The target was a dynein light chain from Alveolata: MGESSTSREFQLPAVVAKGVDMSRERAAFAVEAAKKGYIALLKNDLKYWQEAAQMLKEEFDASFGGSWHVIVGQHFGAYVTHEAKQMIYIAIGPVHFLIYRHG

The starting binder was an antibody Fv, numbered sequentially along each chain: VH: QVQLVQSGAEVKKPGASVKVSCKAFGYSFDNPLLHWVRQAPGQGLEWVGWIVVLVGLTRYAQKFQGRVTMTRDTSISTAYMELSRLRSDDTAVYYCARIAIYPLRPDDYYWGQGTMVTVSS VL: DIQMTQSPSSVSASVGDRVTIACQASQSISNYLNWYQQRPGKAPQLLIYKASTLFSGVPSRFSGSGSGTDFTLTINSLQPEDFATYYCQQFYNGNFTFGGGTKLEIK

Modelled complex:
Amino acid sequence: MGESSTSREFQLPAVVAKGVDMSRERAAFAVEAAKKGYIALLKNDLKYWQEAAQMLKEEFDASFGGSWHVIVGQHFGAYVTHEAKQMIYIAIGPVHFLIYRHG
Amino acid sequence: QVQLVQSGAEVKKPGASVKVSCKAFGYSFDNPLLHWVRQAPGQGLEWVGWIVVLVGLTRYAQKFQGRVTMTRDTSISTAYMELSRLRSDDTAVYYCARIAIYPLRPDDYYWGQGTMVTVSS
Amino acid sequence: DIQMTQSPSSVSASVGDRVTIACQASQSISNYLNWYQQRPGKAPQLLIYKASTLFSGVPSRFSGSGSGTDFTLTINSLQPEDFATYYCQQFYNGNFTFGGGTKLEIK
């Protein structure tokens, strides 16, 4: 049996929730999901930003329902419509995660 | 090495409650859903619900709404499922399971050993 | 809750045969569907995730197809170790329901 990716500790850059329109509990889930995506990219379990975005989208769709959207990258502008209380914007060092529900 | 270790078998009378524990070793409770799934003798798998163990968010199958409560104690890496107002058709093996929505590695997919709950007069 | 109807409930087949198992969802679940194998006395094992993606270490004789409401697991060239019960399981919209299972008997 191999080790779980969640059992390993990495030294992470500062994790900052730069914009939060989300319940405290769901925001905590989002921060931990973003950390998982970041670590998976560092470990080469995921190769591309889009794969991290897909992972987070699928986790949110499955956990909370609705249509979630995720953007992951170092440099992007975004202007989106989102449901009230269903958006968070997280930075882990230079990598940014925009997560929101709409549709 | 990831492990989910469950509490021992229980024998209960109809109308009672049971609380099954699931202790995690070798992984963080940070993010993945922890599922509870049961299987009556000779029958199929039945999803009971999940908990996001870090924050305590839950979702239950409609069949169990009002009778099941899932909780956790993160200080001892343990999750719990309590089922109340037991009846004979609740007799089953109850599993806790890590079922990753996006399984990157084989160890993102794990089941506890199961806990037999027998409900009889 | 989303209901999953799995058919057939049992099937007998010979080594080398091609076996097809169907699963139907009560509403569209896109491709949010997994297939599991459960051997007697063992915990279920993941075979296919997201309808068609083969899980690491699973033999290539297993394949999955479908989206929306209709899904199929196919086993090509059945082997003796494939004697087991197979379950579909949806994971759409916050709930995780299993099909009733298909018992595959080698005969």

The site was largely helical and rich in acidic residues, with nonpolar side chains such as Phe29, Leu46 and Met55 among them. CDR-H2 lay against target Glu25, Phe29 and Glu32, CDR-H3 reached from the Asp45 loop to the helix carrying Met55 and Ala62, and VL met the end of that helix. Below, binder residues carry a VH or VL label, and unlabelled numbered residues belong to the target. All structures and outcomes were computed rather than measured, with each effect judged by comparing predicted interfaces.

The first candidate carried VH L54T, replacing a CDR-H2 leucine that rested against Glu32. The change was predicted to be beneficial, and this candidate became the current lead. Threonine only grazed Glu32, so the gain may have come from removing a greasy group from beside a charge that prefers water.

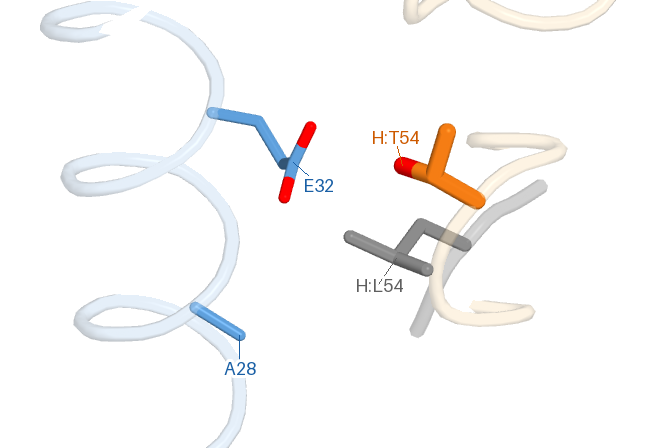
VH L54T is shown near Ala28 and Glu32, with the old side chain gray, the new one orange and target residues blue. Throughout, dashed lines are the polar contacts of just the one model drawn; the text follows the consensus of the predictions, so the two can differ.

VL N93E altered a CDR-L3 asparagine that lay against Gly65 and shared a backbone hydrogen bond with Asp61. The calculation strongly disfavored it. No reliable binding pose emerged, possibly because the added negative charge was repelled by Asp61 and its acidic neighbors.

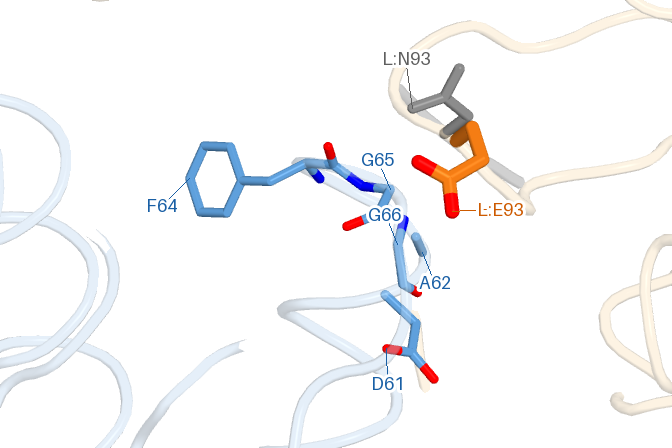
VL N93E is overlaid on the lead's pose near Asp61, Ala62 and Gly65.

In CDR-H3, VH L104I exchanged a leucine touching Leu46 and Met55 for its isomer. This was expected to hurt. Isoleucine contacted Asp45 and Leu46 but lost Met55, suggesting that a branch nearer the backbone fitted this nonpolar patch less well.

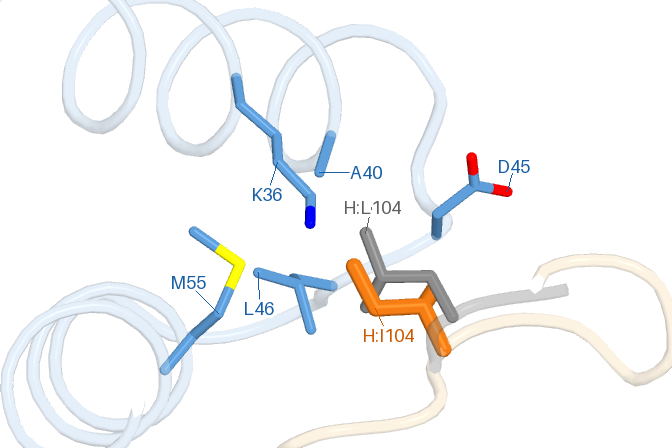
VH L104I is shown with Asp45, Leu46 and Met55.

VH Y27F removed the hydroxyl from a CDR-H1 tyrosine that had no consistent contact with the target. The change was predicted to be neutral and was not kept. Phenylalanine found no steady partner either, which probably explained the indifference.

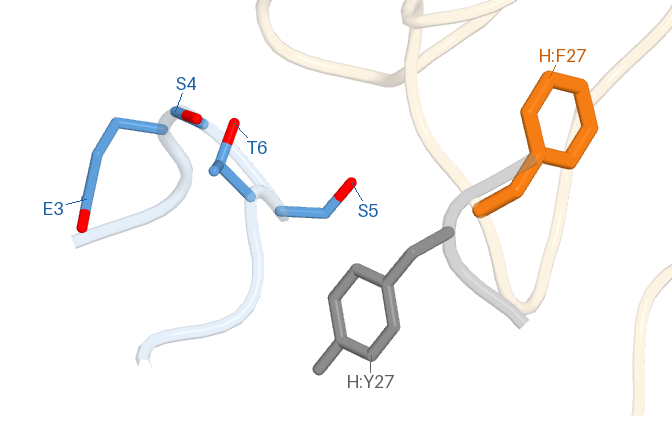
VH Y27F is shown with Glu3, Ser4, Ser5 and Thr6.

VH R105D reversed the charge of a CDR-H3 arginine that formed a salt bridge with Asp45. It was expected to reduce affinity sharply. The binder could no longer be placed with confidence, plausibly because an attractive pair had become two repelling carboxylates.

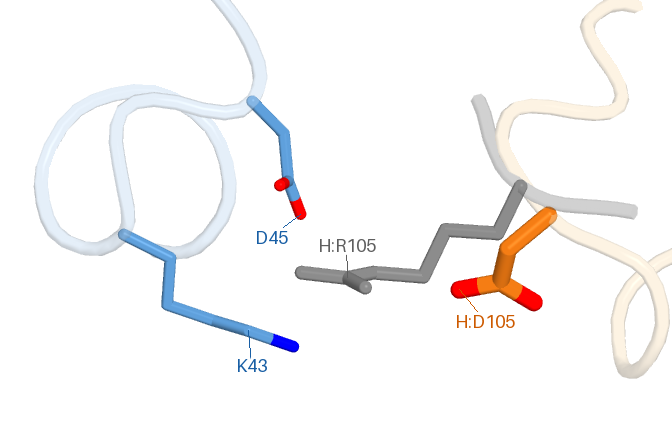
VH R105D is shown with Lys43 and Asp45.

VH I101Q put an amide in place of a CDR-H3 isoleucine nestled against Glu58, Glu59 and Ala62. It was predicted to be highly deleterious, and the pose became uncertain. Glutamate has a nonpolar stem beneath its charged tip, and isoleucine may have covered those stems and the alanine better than glutamine could.

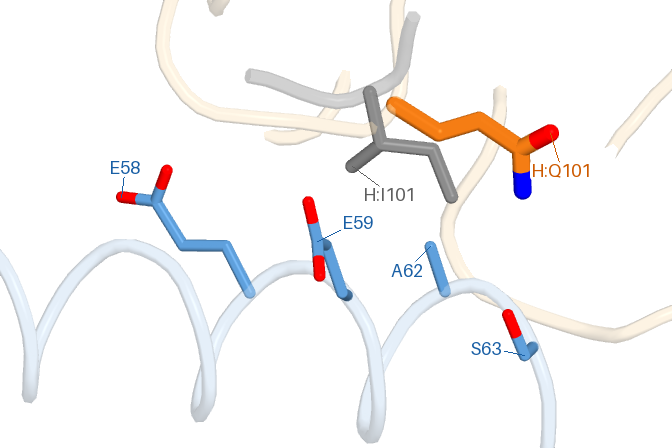
VH I101Q is overlaid on the lead's pose near Glu58, Glu59 and Ala62.

Next door, VH Y102F trimmed the hydroxyl from a tyrosine lying across Gln54, Met55 and Glu58. The calculation disfavored it and gave no dependable pose. The hydroxyl may have suited the polar surroundings, although no hydrogen bond had been identified to explain the loss.

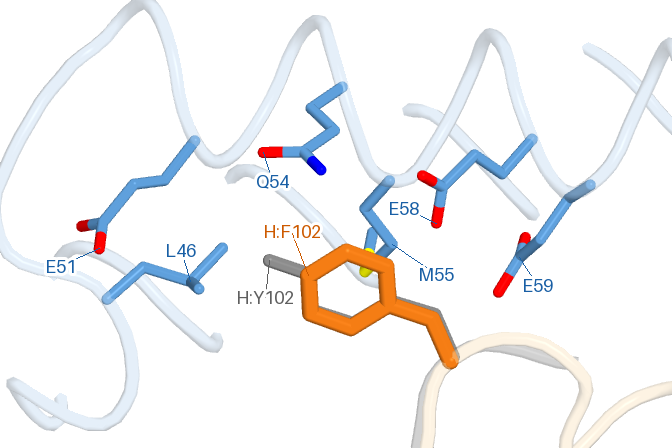
VH Y102F is shown with Gln54, Met55 and Glu58.

VH L104M gave an unbranched side chain to the position where leucine met Leu46 and Met55. The change was predicted to be severely damaging. With no trustworthy pose to inspect, the likeliest reading was that leucine's shape mattered, since isoleucine and methionine are both hydrophobic and neither could stand in for it.

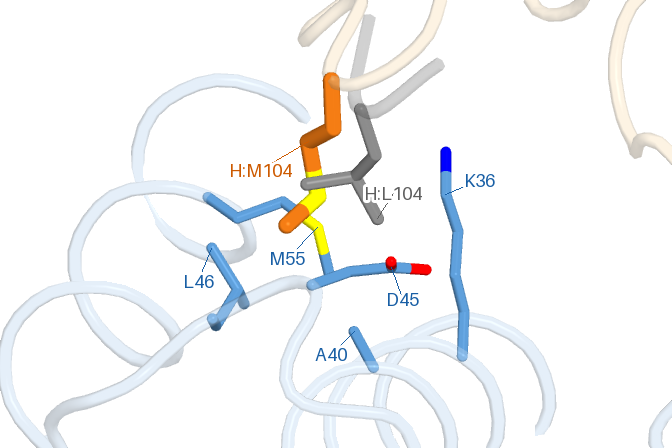
VH L104M is overlaid on the lead's pose near Leu46 and Met55.

VH Y102L replaced the aromatic ring over Gln54, Met55 and Glu58 with a smaller aliphatic group. This was expected to hurt badly. The model settled on no clear arrangement, perhaps because leucine lacked the reach and flat face to span that stretch of helix.

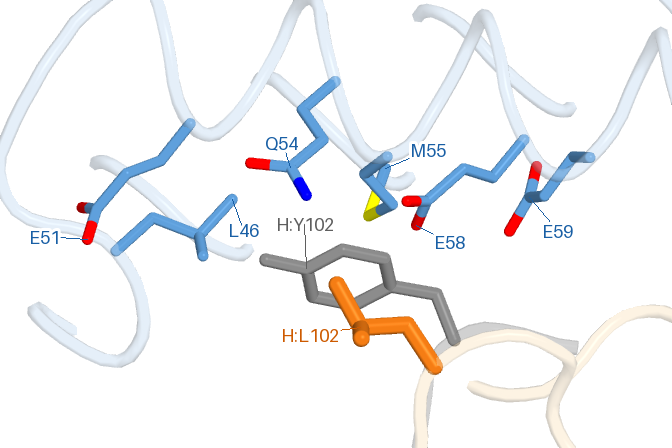
VH Y102L is shown with Gln54, Met55 and Glu58.

VL G94N added a side chain to a CDR-L3 glycine whose backbone was hydrogen-bonded to that of Ala62. It was heavily disfavored by the calculation, which left the pose unresolved. Glycine permits close approach and unusual backbone angles, and the bond may have depended on either.

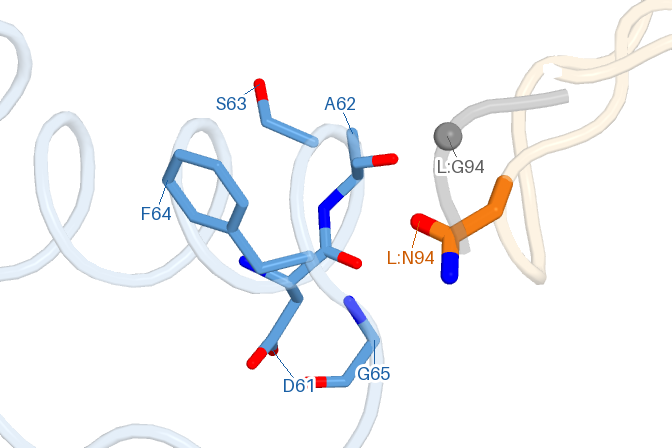
VL G94N is shown with Asp61, Ala62 and Ser63.

VH I101K introduced a positive charge where isoleucine touched Glu58, Glu59 and Ala62. It was expected to reduce affinity greatly, and no convincing complex formed in the model. Taken with the glutamine result, this suggested that the position needed nonpolar packing despite the acids around it.

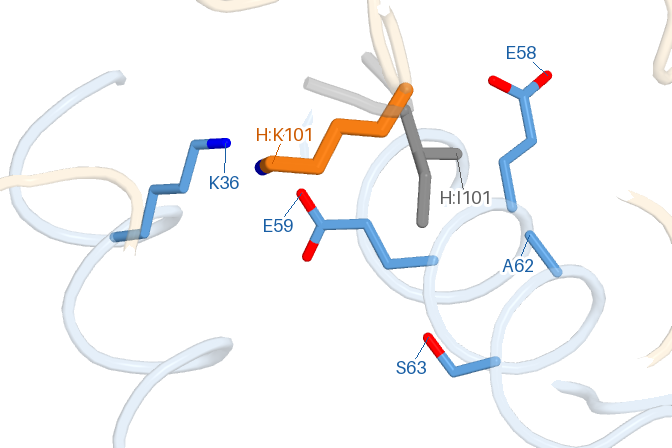
VH I101K is overlaid on the lead's pose near Glu58, Glu59 and Ala62.

VH Y102W enlarged the ring that covered Gln54, Met55 and Glu58. The change was predicted to be strongly deleterious. The pose was again unreliable, and the indole may have been too bulky. All three replacements pointed to a need for tyrosine's combination of size, flatness and polar tip.

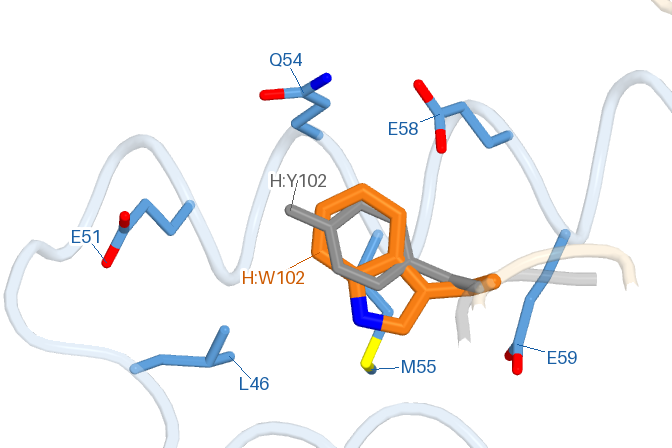
VH Y102W is shown with Gln54, Met55 and Glu58.

VL N93Y placed an aromatic ring where asparagine touched Gly65 and bonded to the Asp61 backbone. It was predicted to be damaging, with no secure placement of the binder. Because tyrosine is uncharged, repulsion could not explain both results here, and the loop probably preferred a compact, neutral residue.

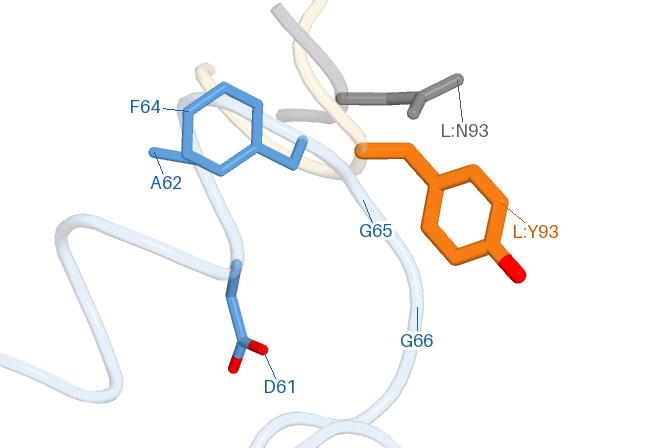
VL N93Y is shown with Asp61, Gly65 and Gly66.

In CDR-H1, VH L33R replaced a leucine that only brushed Ser63. It was expected to enhance affinity and joined VH L54T in the current lead. Arginine formed a salt bridge with Glu59 and a hydrogen bond to Ser63, so its length and charge probably engaged partners that leucine could not. Elsewhere, VH Arg59 gained a hydrogen bond to the Ser63 backbone, while VL Asn93 lost its packing against Gly65.

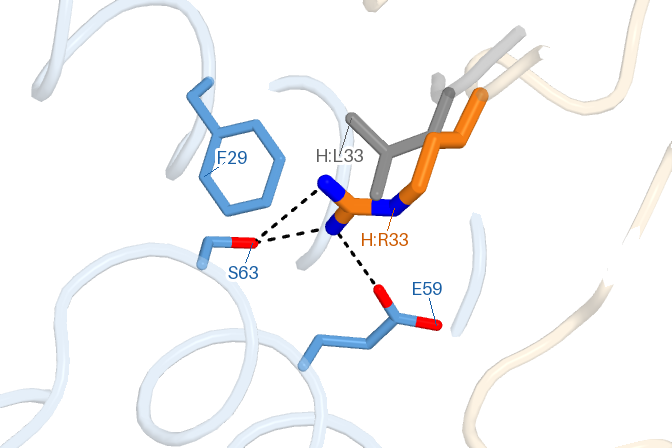
VH L33R is shown with Phe29, Glu59 and Ser63.

VL F91D substituted an acid for a CDR-L3 phenylalanine in marginal contact with Ala62. The calculation disfavored it by a wide margin and offered no firm pose. A carboxylate may have been costly so near an acidic surface, especially if partly shielded from water.

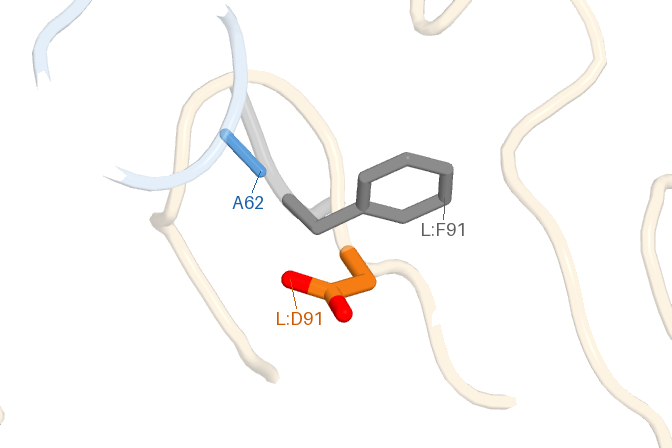
VL F91D is shown with Ala62.

VL F91L changed the same phenylalanine, at the edge of Ala62, to leucine. This was predicted to be advantageous and was carried into the current lead. Leucine also scarcely reached Ala62, so direct contact did not explain the gain. A smaller nonpolar residue may have let the interface resettle: VH Leu57 now met Phe29 and VL Tyr92 met Asp61, although VH Arg59 came close to the like-charged Arg26.

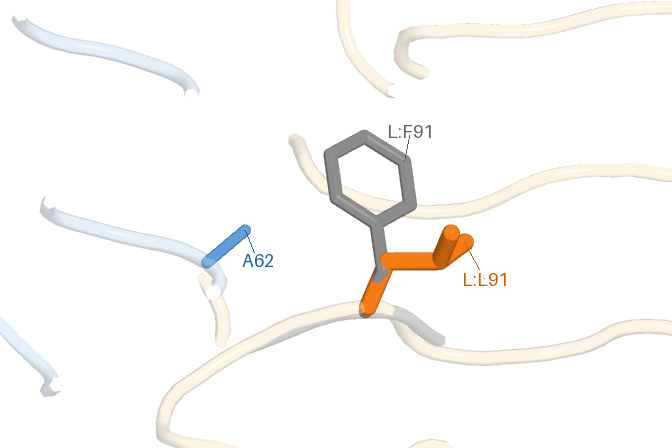
VL F91L is shown with Ala62.

VH L57Y enlarged a CDR-H2 leucine that sat among Glu25, Phe29 and Phe64. It was predicted to be very damaging. Tyrosine kept only Phe64, while VH Tyr102 lost Leu46 and VL Tyr92 lost Asp61 and Gly65. Such scattered losses suggested that the ring fitted poorly and shifted the whole binder.

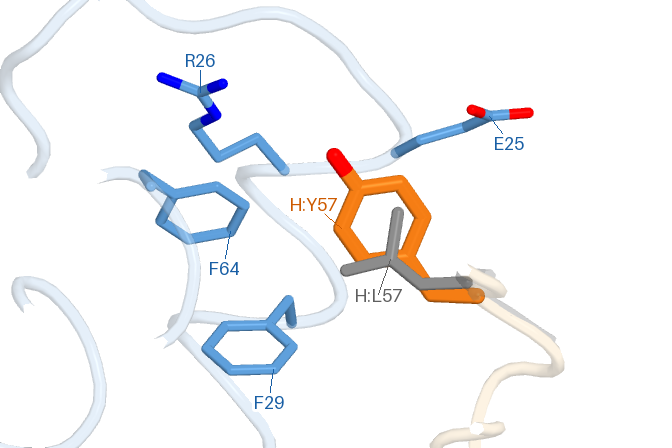
VH L57Y is shown with Glu25, Phe29 and Phe64.

The best design of the series combined VH L33R, VH L54T and VL F91L, had a confidently modelled interface, and was strongly favored over the start by the calculation: VH: QVQLVQSGAEVKKPGASVKVSCKAFGYSFDNPRLHWVRQAPGQGLEWVGWIVVTVGLTRYAQKFQGRVTMTRDTSISTAYMELSRLRSDDTAVYYCARIAIYPLRPDDYYWGQGTMVTVSS VL: DIQMTQSPSSVSASVGDRVTIACQASQSISNYLNWYQQRPGKAPQLLIYKASTLFSGVPSRFSGSGSGTDFTLTINSLQPEDFATYYCQQLYNGNFTFGGGTKLEIK

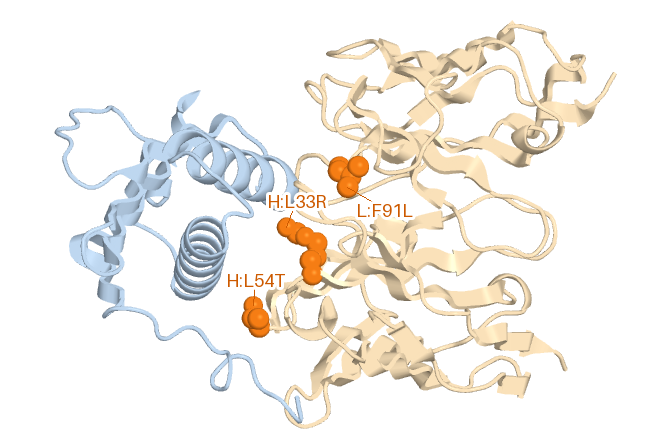
The final complex is shown with the target pale blue, the binder pale orange and side chains that differ from the start as orange spheres.

For this target, the predictions favored a closely fitted CDR-H3, with nonpolar VH Ile101 against Glu58, Glu59 and Ala62, and VH Tyr102 and VH Leu104 over Leu46 and Met55. In CDR-H2, they favored VH Leu57 against Phe29 and Phe64, and the small, polar VH Thr54 near Glu32. Positive charges belonged where they could pair with a particular acid: VH Arg33 with Glu59, VH Arg105 with Asp45 and, though never varied, VL Lys50 with Glu58. CDR-L3 did best with nonpolar VL Leu91 and with compact VL Asn93 and VL Gly94, which bonded to the target backbone around Asp61 and Ala62.

The predictions argued against adding acids facing this acidic site, putting polar residues in place of VH Ile101, or adding bulk at VH Leu57, VL Asn93 or VL Gly94. At VH Tyr102 and VH Leu104, even conservative replacements were expected to reduce affinity.